# Tuning a minibinder against an Acholeplasma laidlawii DUF4145 protein

The target was a DUF4145 domain-containing protein from Acholeplasma laidlawii.

Target sequence: MSTPTSLELNYLTATLLLNYYNNKVEKKHKKTKDSVSEFRIKHPAYIDVPMSMMHLSIICARELYEAKQRDGLQEADWLRLRELRNSIAHAVKKEDQEIRFIATSEEVFTILNKLNKHLYDKYNLDTNKTWQAHIKNYYKDLDRY

Starting minibinder: MDIVVVLKIAAELMIMFLEEVKKPSKKDLKELRKLLKKMDKELSKKDYDKEKIKKTYDELMRVADRIDEENEKQ

The two are predicted to dock like this:
């Protein structure tokens, strides 16, 4: 059984962190019962941190693309990730970046989930001892809230 | 990008989140910032030691986890 490349490990690590923070956001948002607009204003770190983790995940995905490790996504998906990241990054004000993140995040997660499913299947990561050791070394207790 | 750069960025983001959301003590924030600075110092070397950075990240995460536990009980 092969192991993920270093670039694939970067990507997987970034998306693991993104999922961790998204779970925190979802739990907090459900507790507050705020609208998305109210939640963003009241709890900015719950938006800004996942937005930064998504940005990191897309950068890691771009490194895969540039290194020709492009299996798992269609060319259109790779281009769409770049477009969505650029849309967020080009906003002049931080508030506009947050609004664009909220508006585009579902589409970004859909694409990233395709790539994650591909890599999990490719390396059988749910039972992969190298991956489990990697998680233990960098990110213990992912299920703790 | 090296995995330890990903970990350093993650540590920065974790500290931002904790500071805003959990409002940890000044002592705990100083400890987190000291550990982050230690990661940054090693990363700035031409010949940085990845294992040293990973161990510092592990220590930082243990502090962050303790802060999360304390705030969950409140």
């Amino acid at each position: 059984m092969s192991t993920p490349t270093s670039l694939e490990l970067n990507y997987l690590t970034a998306t693991l962190l993104l999922n961790y923070y998204n779970n925190k956001v979802e739990k907090k948002h459900k507790k507050t019962k705020d609208s998305v607009s109210e939640f963003r204003i009241k709890h900015p770190a719950y938006i800004d941190v996942p937005m930064s983790m998504m940005h990191l995940s897309i950068i890691c995905a771009r490194e895969l693309y540039e290194a020709k490790q492009r299996d798992g996504l269609q060319e259109a998906d790779w281009l769409r990730l770049r477009e969505l990241r650029n849309s967020i990054a080009h906003a002049v004000k931080k508030e506009d970046q947050e609004i664009r993140f909220i508006a585009t995040s579902e589409e970004v997660f859909t694409i990233l989930n395709k790539l994650n499913k591909h890599l999990y299947d490719k390396y059988n990561l749910d039972t992969n001892k190298t991956w489990q050791a990697h998680i233990k070394n960098y990110y213990k207790d992912l299920d703790r809230y | 990008m090296d995995i330890v750069v990903v970990l350093k960025i993650a540590a920065e983001l974790m500290i931002m989140f904790l500071e805003e959301v959990k409002k940890p003590s000044k002592k705990d924030l100083k400890e987190l910032r000291k550990l982050l600075k230690k990661m940054d110092k090693e990363l700035s070397k031409k010949d940085y030691d990845k294992e040293k950075i990973k161990k510092t990240y592990d220590e930082l995460m243990r502090v962050a986890d303790r802060i999360d536990e304390e705030n969950e009980k409140q």

All structures and binding outcomes here are computed predictions, and none comes from an experiment.

## Positions 17 to 21 of binder helix 1

The first mutant, F17->Y, added a hydroxyl to an aromatic ring in the binder's first helix. The starting design could not be placed reliably on the target, so F17 had no known partners. The mutant was a poorer predicted binder. Its placement was just as uncertain, leaving no contacts to explain the drop.

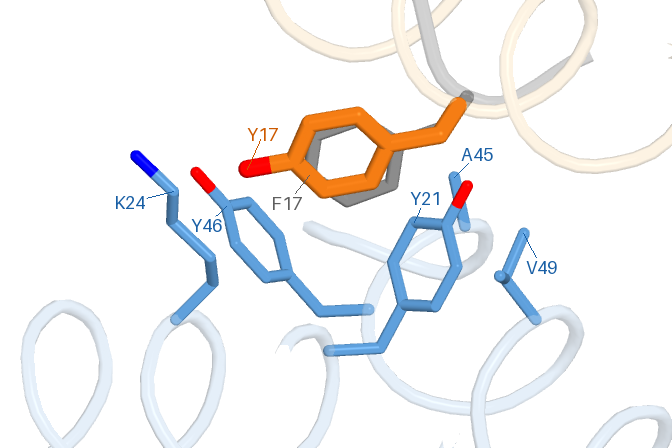
F17->Y near target Y21, K24, Y46 and V49, with the old side chain in gray, the new one in orange and target residues in blue. Each close-up shows one of several predicted models, with close polar atoms joined by dashes; a bond that most other predictions lack is treated as absent in the text.

F17->V exchanged the same ring, still without assignable contacts, for a small branched side chain. This too scored below the starting design. No dependable binding mode emerged, so the structure offered no reason.

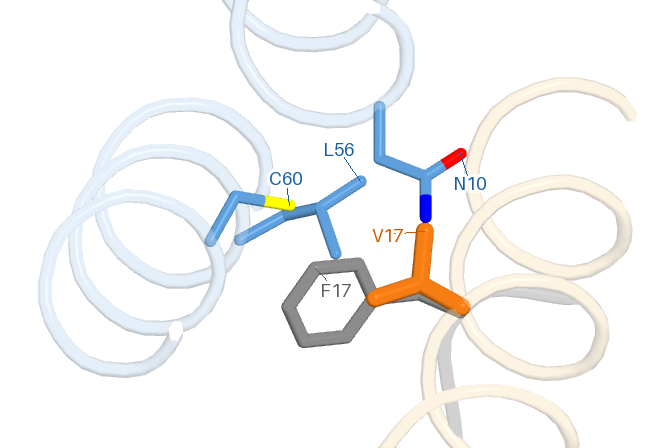
F17->V with the old binder laid onto the new pose, showing target N10, L56 and C60.

V21->D put a carboxylate one turn further along the helix, replacing a valine whose partners were likewise unknown. The predicted gain was large, and the mutant became the running best. The binder now settled into a defined position, with its D21 resting against target Y46 and hydrogen bonding to it. Aspartate can accept a hydrogen bond from a tyrosine hydroxyl, which valine's side chain cannot, and this probably helped fix the helix in place.

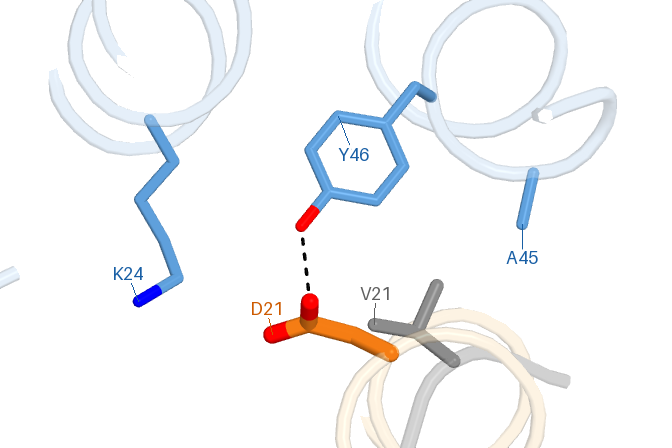
V21->D beside target K24, A45 and Y46.

With D21 carried forward, E20->A trimmed its neighbor. Binder E20 had lain along target H43, P44 and A45 and made a hydrogen bond to the A45 backbone. The mutation was predicted to impair binding severely. The complex lost its defined arrangement, plausibly because a methyl group can neither cover that stretch nor supply the hydrogen bond.

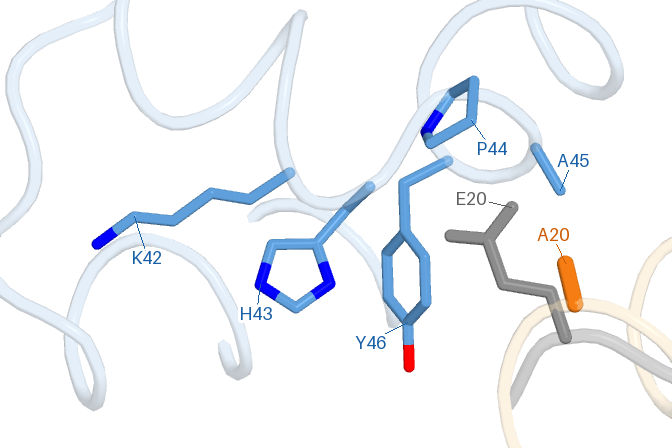
E20->A laid onto the earlier design's pose, next to target H43, P44 and A45.

E20->N offered the same three target residues a polar amide in place of glutamate. It scored far below the running best, again without a trustworthy placement. Asparagine can form hydrogen bonds, but it is shorter and uncharged, so polarity alone seemed insufficient here.

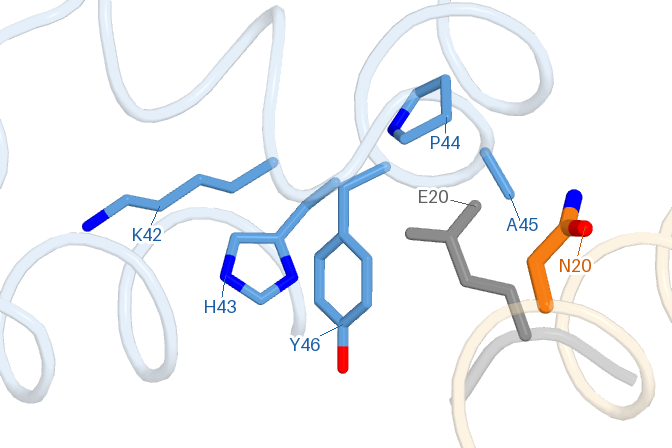
E20->N laid onto the earlier design's pose, next to target H43, P44 and A45.

F17->D returned to the phenylalanine, which in the running best nestled among target Y21, K24, Y46 and V49. The result was a large predicted loss, and the docking became uncertain. Two tyrosines, a valine and the carbon chain of a lysine make a mostly nonpolar setting. Aspartate would probably fill it badly and shed water at a cost, even with the charge of K24 nearby.

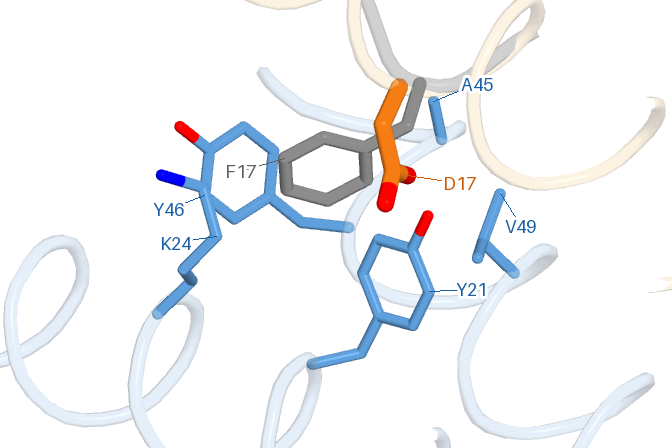
F17->D laid onto the earlier design's pose, among target Y21, K24, Y46 and V49.

F17->G took the side chain out of that pocket altogether. This mutant was also a much poorer predicted binder, with no clear position on the target. Since it introduced no charge, the missing ring was a likely cause, though glycine may also have loosened the helix.

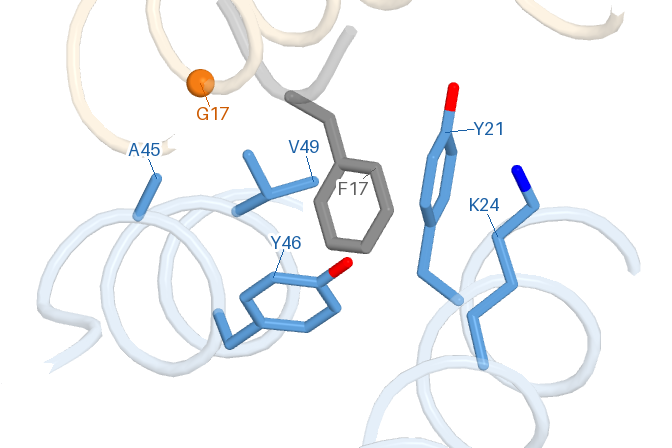
F17->G with target Y21, K24, Y46 and V49.

## Helix 3, position 21 and the N-terminus

D58->V placed a nonpolar residue in binder helix 3, where the aspartate had only grazed target N137. It was expected to reduce affinity sharply, and the binder could no longer be docked with confidence. So faint a contact does not account for that. Losing a charge, or adding a branched residue less comfortable in a helix, may have mattered more.

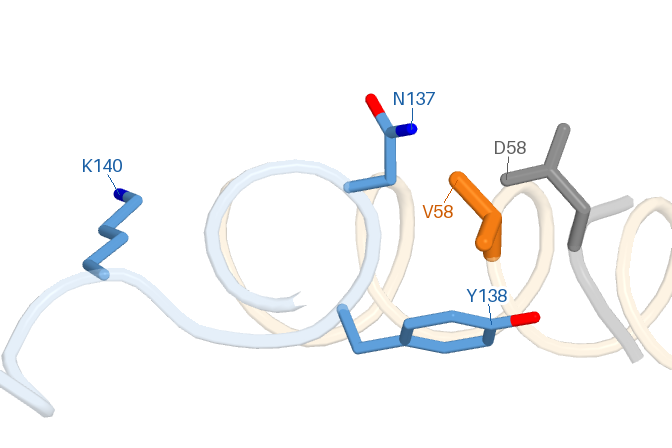
D58->V near target N137, Y138 and K140.

D21->G removed the binder side chain that leaned on target Y46 and hydrogen bonded to it. The mutant fell far below the running best in predicted binding. As with the original valine, no reliable complex formed, which supported the idea that the bond to Y46 helped hold the binder in position.

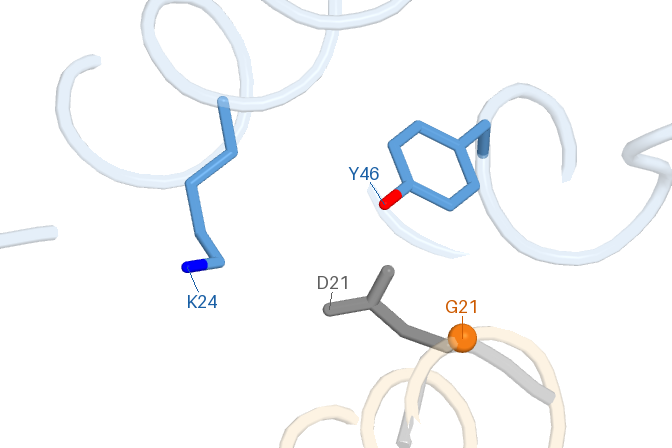
D21->G laid onto the earlier design's pose, beside target K24 and Y46.

M1->R changed the loop residue at the binder's N-terminus. The methionine had touched target L56 and E63, while its backbone hydrogen bonded to target N10 and E63. Predicted binding suffered badly, and the placement became unreliable. Arginine keeps the same backbone and could in principle pair with E63, but its charged tip may have fitted poorly where methionine met L56.

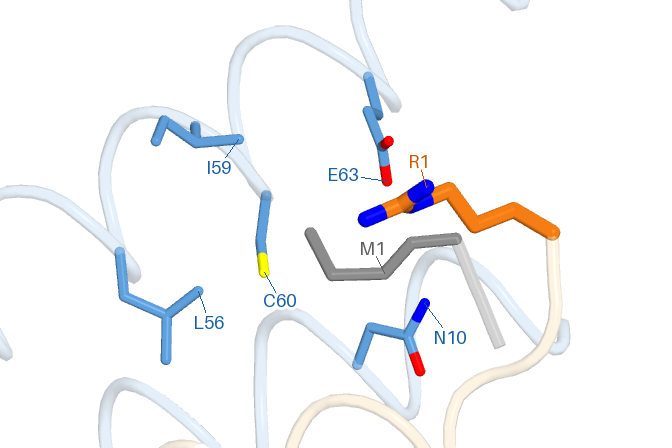
M1->R laid onto the earlier design's pose, with target N10, L56 and E63.

K54->Y swapped a helix 3 lysine, which just brushed target Y138, for an aromatic ring. The mutant was a far poorer predicted binder. The new tyrosine did settle against Y138, but binder M1 lost its side-chain contact with target E63, and binder D65 came close to the similarly charged target D141. The ring may have shifted the binder, buying one local contact at a greater cost elsewhere.

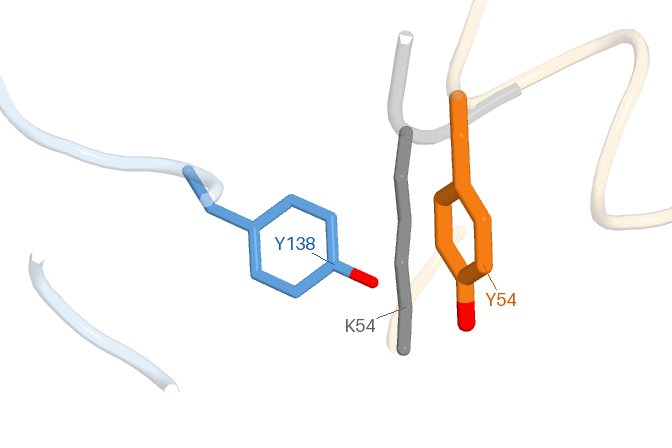
K54->Y next to target Y138.

## Along the face of helix 1

A10->G deleted a binder methyl group that lightly touched target L17 and M53. It was predicted to impair binding, and was not kept. Glycine made the same marginal contacts, so the contacts did not explain the loss. Alanine's stronger preference for a helix is one possible reason.

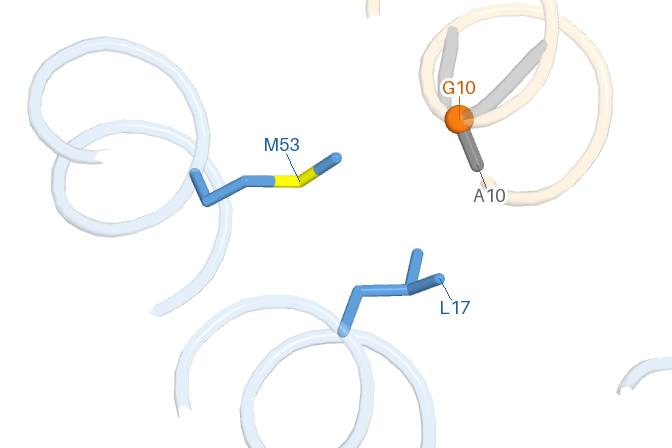
A10->G facing target L17 and M53.

E20->L tried a nonpolar side chain of similar bulk where glutamate met target H43, P44 and A45. A large predicted loss followed, along with an unresolved binding mode. Leucine offers plenty of surface but has no side-chain partner for the A45 backbone, suggesting that size could not substitute for the carboxylate.

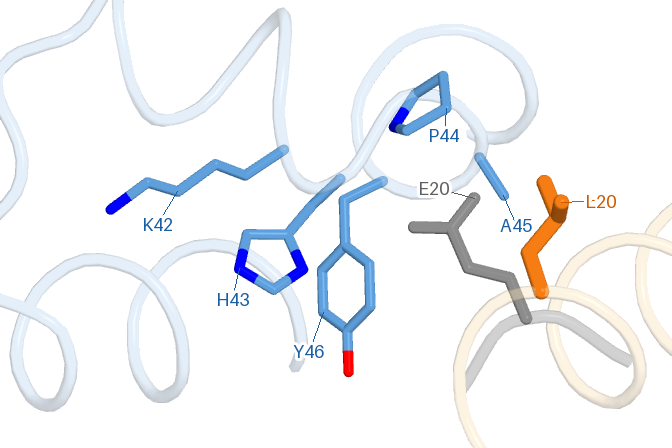
E20->L laid onto the earlier design's pose, next to target H43, P44 and A45.

L13->P put proline in the middle of helix 1, replacing a leucine that sat against target S52 and M53. The mutation was expected to enhance affinity, and it joined D21 in a new running best. P13 kept both partners and added target V49. Elsewhere, binder V6 came to rest on target L56, binder A10 closed in on target M53, and binder K50 gained a hydrogen bond to the backbone of target Y145. In exchange, binder M1, I3 and Y57 lost contact with target L56, H134 and Y138, respectively.

Proline usually disrupts a helix, because it lacks a backbone NH and tends to introduce a kink. Here its compact ring, perhaps with a small bend, may have let the helix sit closer to the target.

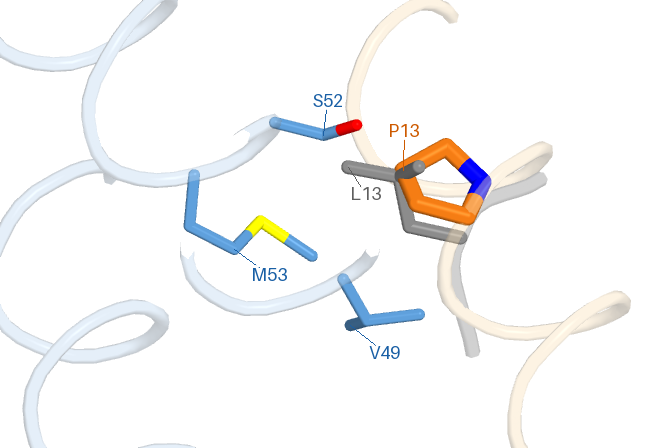
L13->P against target V49, S52 and M53.

F17->Y was then tested again, now with D21 and P13 present and the phenylalanine surrounded by target Y21, K24, Y46 and V49. It scored far below the running best, and the binder lost its well-defined position. The pocket may have had neither room nor a partner for the added hydroxyl. Together with the smaller replacements, this pointed to a need for a large, wholly nonpolar side chain.

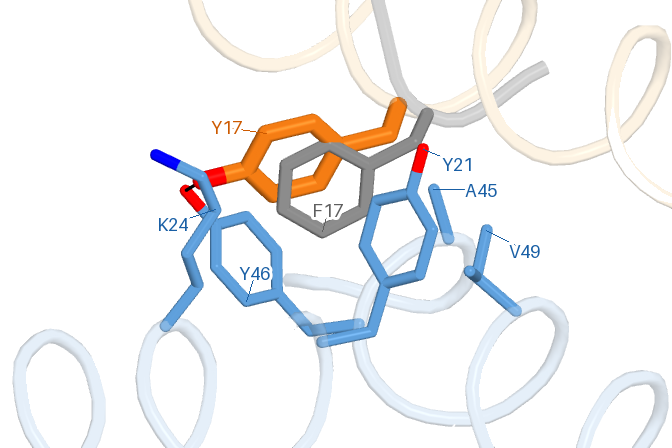
F17->Y among target Y21, K24, Y46 and V49.

## The periphery and the patch around Y46

I67->V shortened a helix 3 residue that had no persistent partner on the target. The mutant was a poorer predicted binder. Valine stayed clear of the target too, but binder K54 lost its contact with target Y139. Any effect was presumably indirect, perhaps through the packing of the binder's own helices.

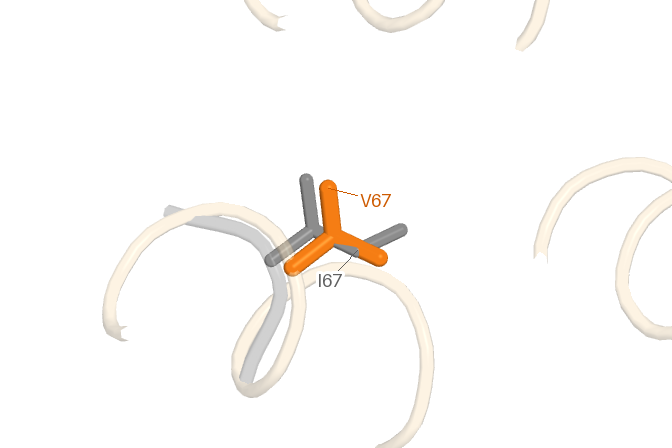
I67->V, with no target residue close enough to be drawn.

D2->I replaced an aspartate in the binder's N-terminal loop that made only glancing contact with target N10. Predicted affinity dropped steeply, and no convincing complex remained. The contact was too slight to explain this. Aspartate often stabilizes the start of a helix by capping exposed backbone NH groups, a job isoleucine's side chain cannot do.

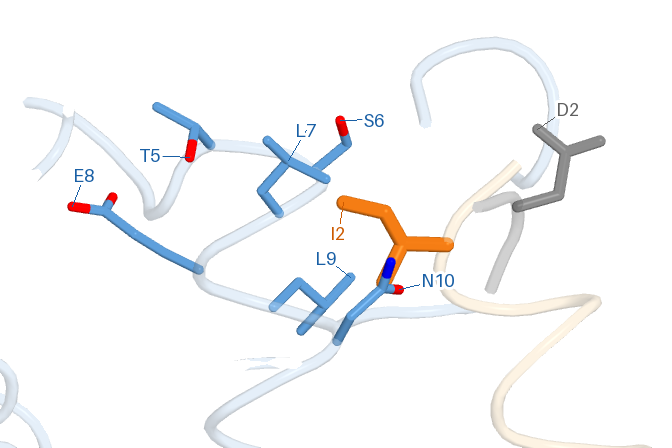
D2->I laid onto the earlier design's pose, near target residues T5 to N10.

D21->Q substituted a longer, neutral amide for the aspartate hydrogen bonded to target Y46. It was predicted to impair binding greatly. Glutamine still lay against Y46 but made no hydrogen bond to it. Binder E20 also slipped off target P44, and a new hydrogen bond from binder D65 to target Q132 apparently did not compensate. Valine, glycine and glutamine all fared much worse than aspartate, suggesting that its short reach, its charge or both mattered.

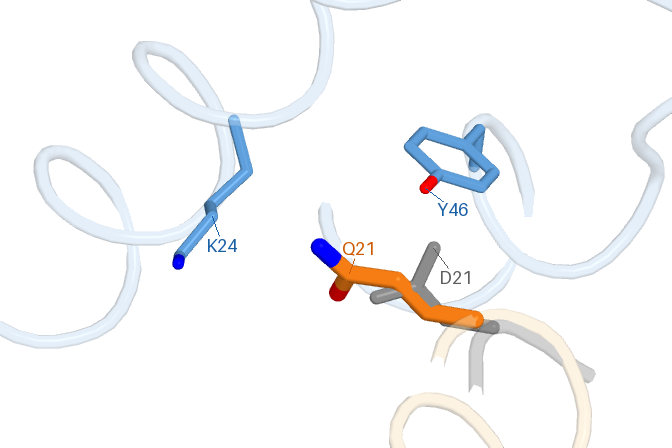
D21->Q beside target K24 and Y46.

E20->R reversed the charge of the residue that spanned target H43, P44 and A45 and bonded to the A45 backbone. This brought a large predicted loss. Arginine touched only A45 and made no hydrogen bond. Binder K22 moved near the equally positive target K24, while binder K50 lost its bond to target Y145 and binder K54 left target L142. All four replacements for E20 lacked a carboxylate, so that group, at glutamate's reach, was probably what this stretch needed.

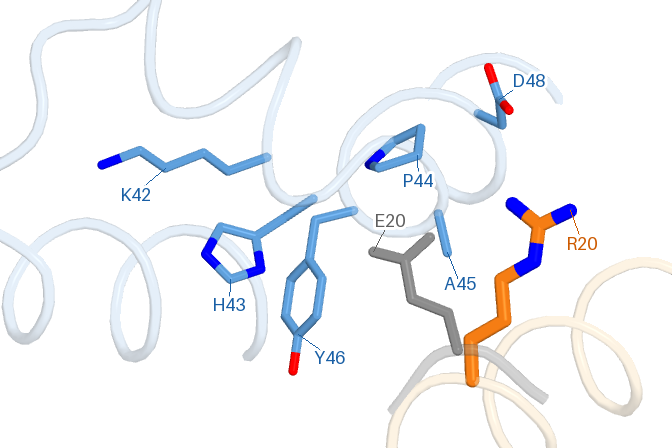
E20->R next to target H43, P44, A45 and D48.

## What this target wants from a binder

The best design overall carried V21->D and L13->P. It was a far better predicted binder than the start, and its interface was modelled with confidence.

Final sequence: MDIVVVLKIAAEPMIMFLEEDKKPSKKDLKELRKLLKKMDKELSKKDYDKEKIKKTYDELMRVADRIDEENEKQ

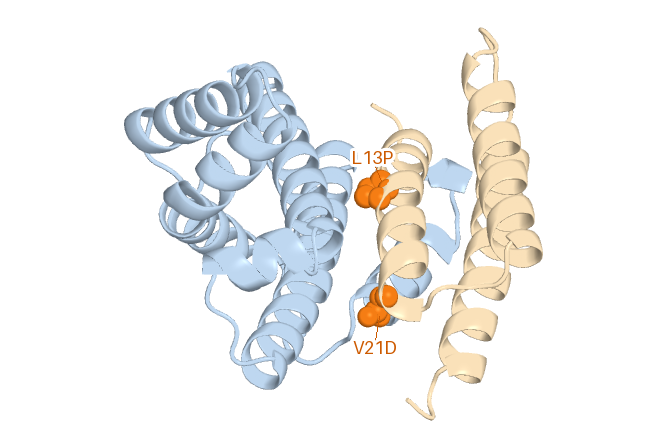
The final complex, with the target in pale blue, the binder in pale orange and the side chains changed by V21->D and L13->P as orange spheres.

The predictions favored a helix with a nonpolar face and two acidic residues at one end. Binder D21 hydrogen bonded to target Y46, and binder E20 covered target H43 to A45 while bonding to the backbone. Beside them, binder position 17 did best with phenylalanine among target Y21, K24, Y46 and V49.

Further along, compact side chains were favored: proline over leucine at binder position 13, facing target V49, S52 and M53, and alanine over glycine at position 10, facing M53. Binder I3, V6, L7, I9 and M14 completed the nonpolar face, though none was varied. At the N-terminus, binder M1 was held by backbone bonds to target N10 and E63. Helix 3 gave a second foothold, with binder K50 bonded to target Y145 and binder K54 against target Y139 and L142.

The predictions argued against giving up either carboxylate at binder positions 20 and 21, shrinking F17 or making it polar, and putting arginine at position 1 or tyrosine at 54. They also favored keeping binder D2, D58 and I67, where more distant or fleeting contact with the target did not make a residue safe to replace.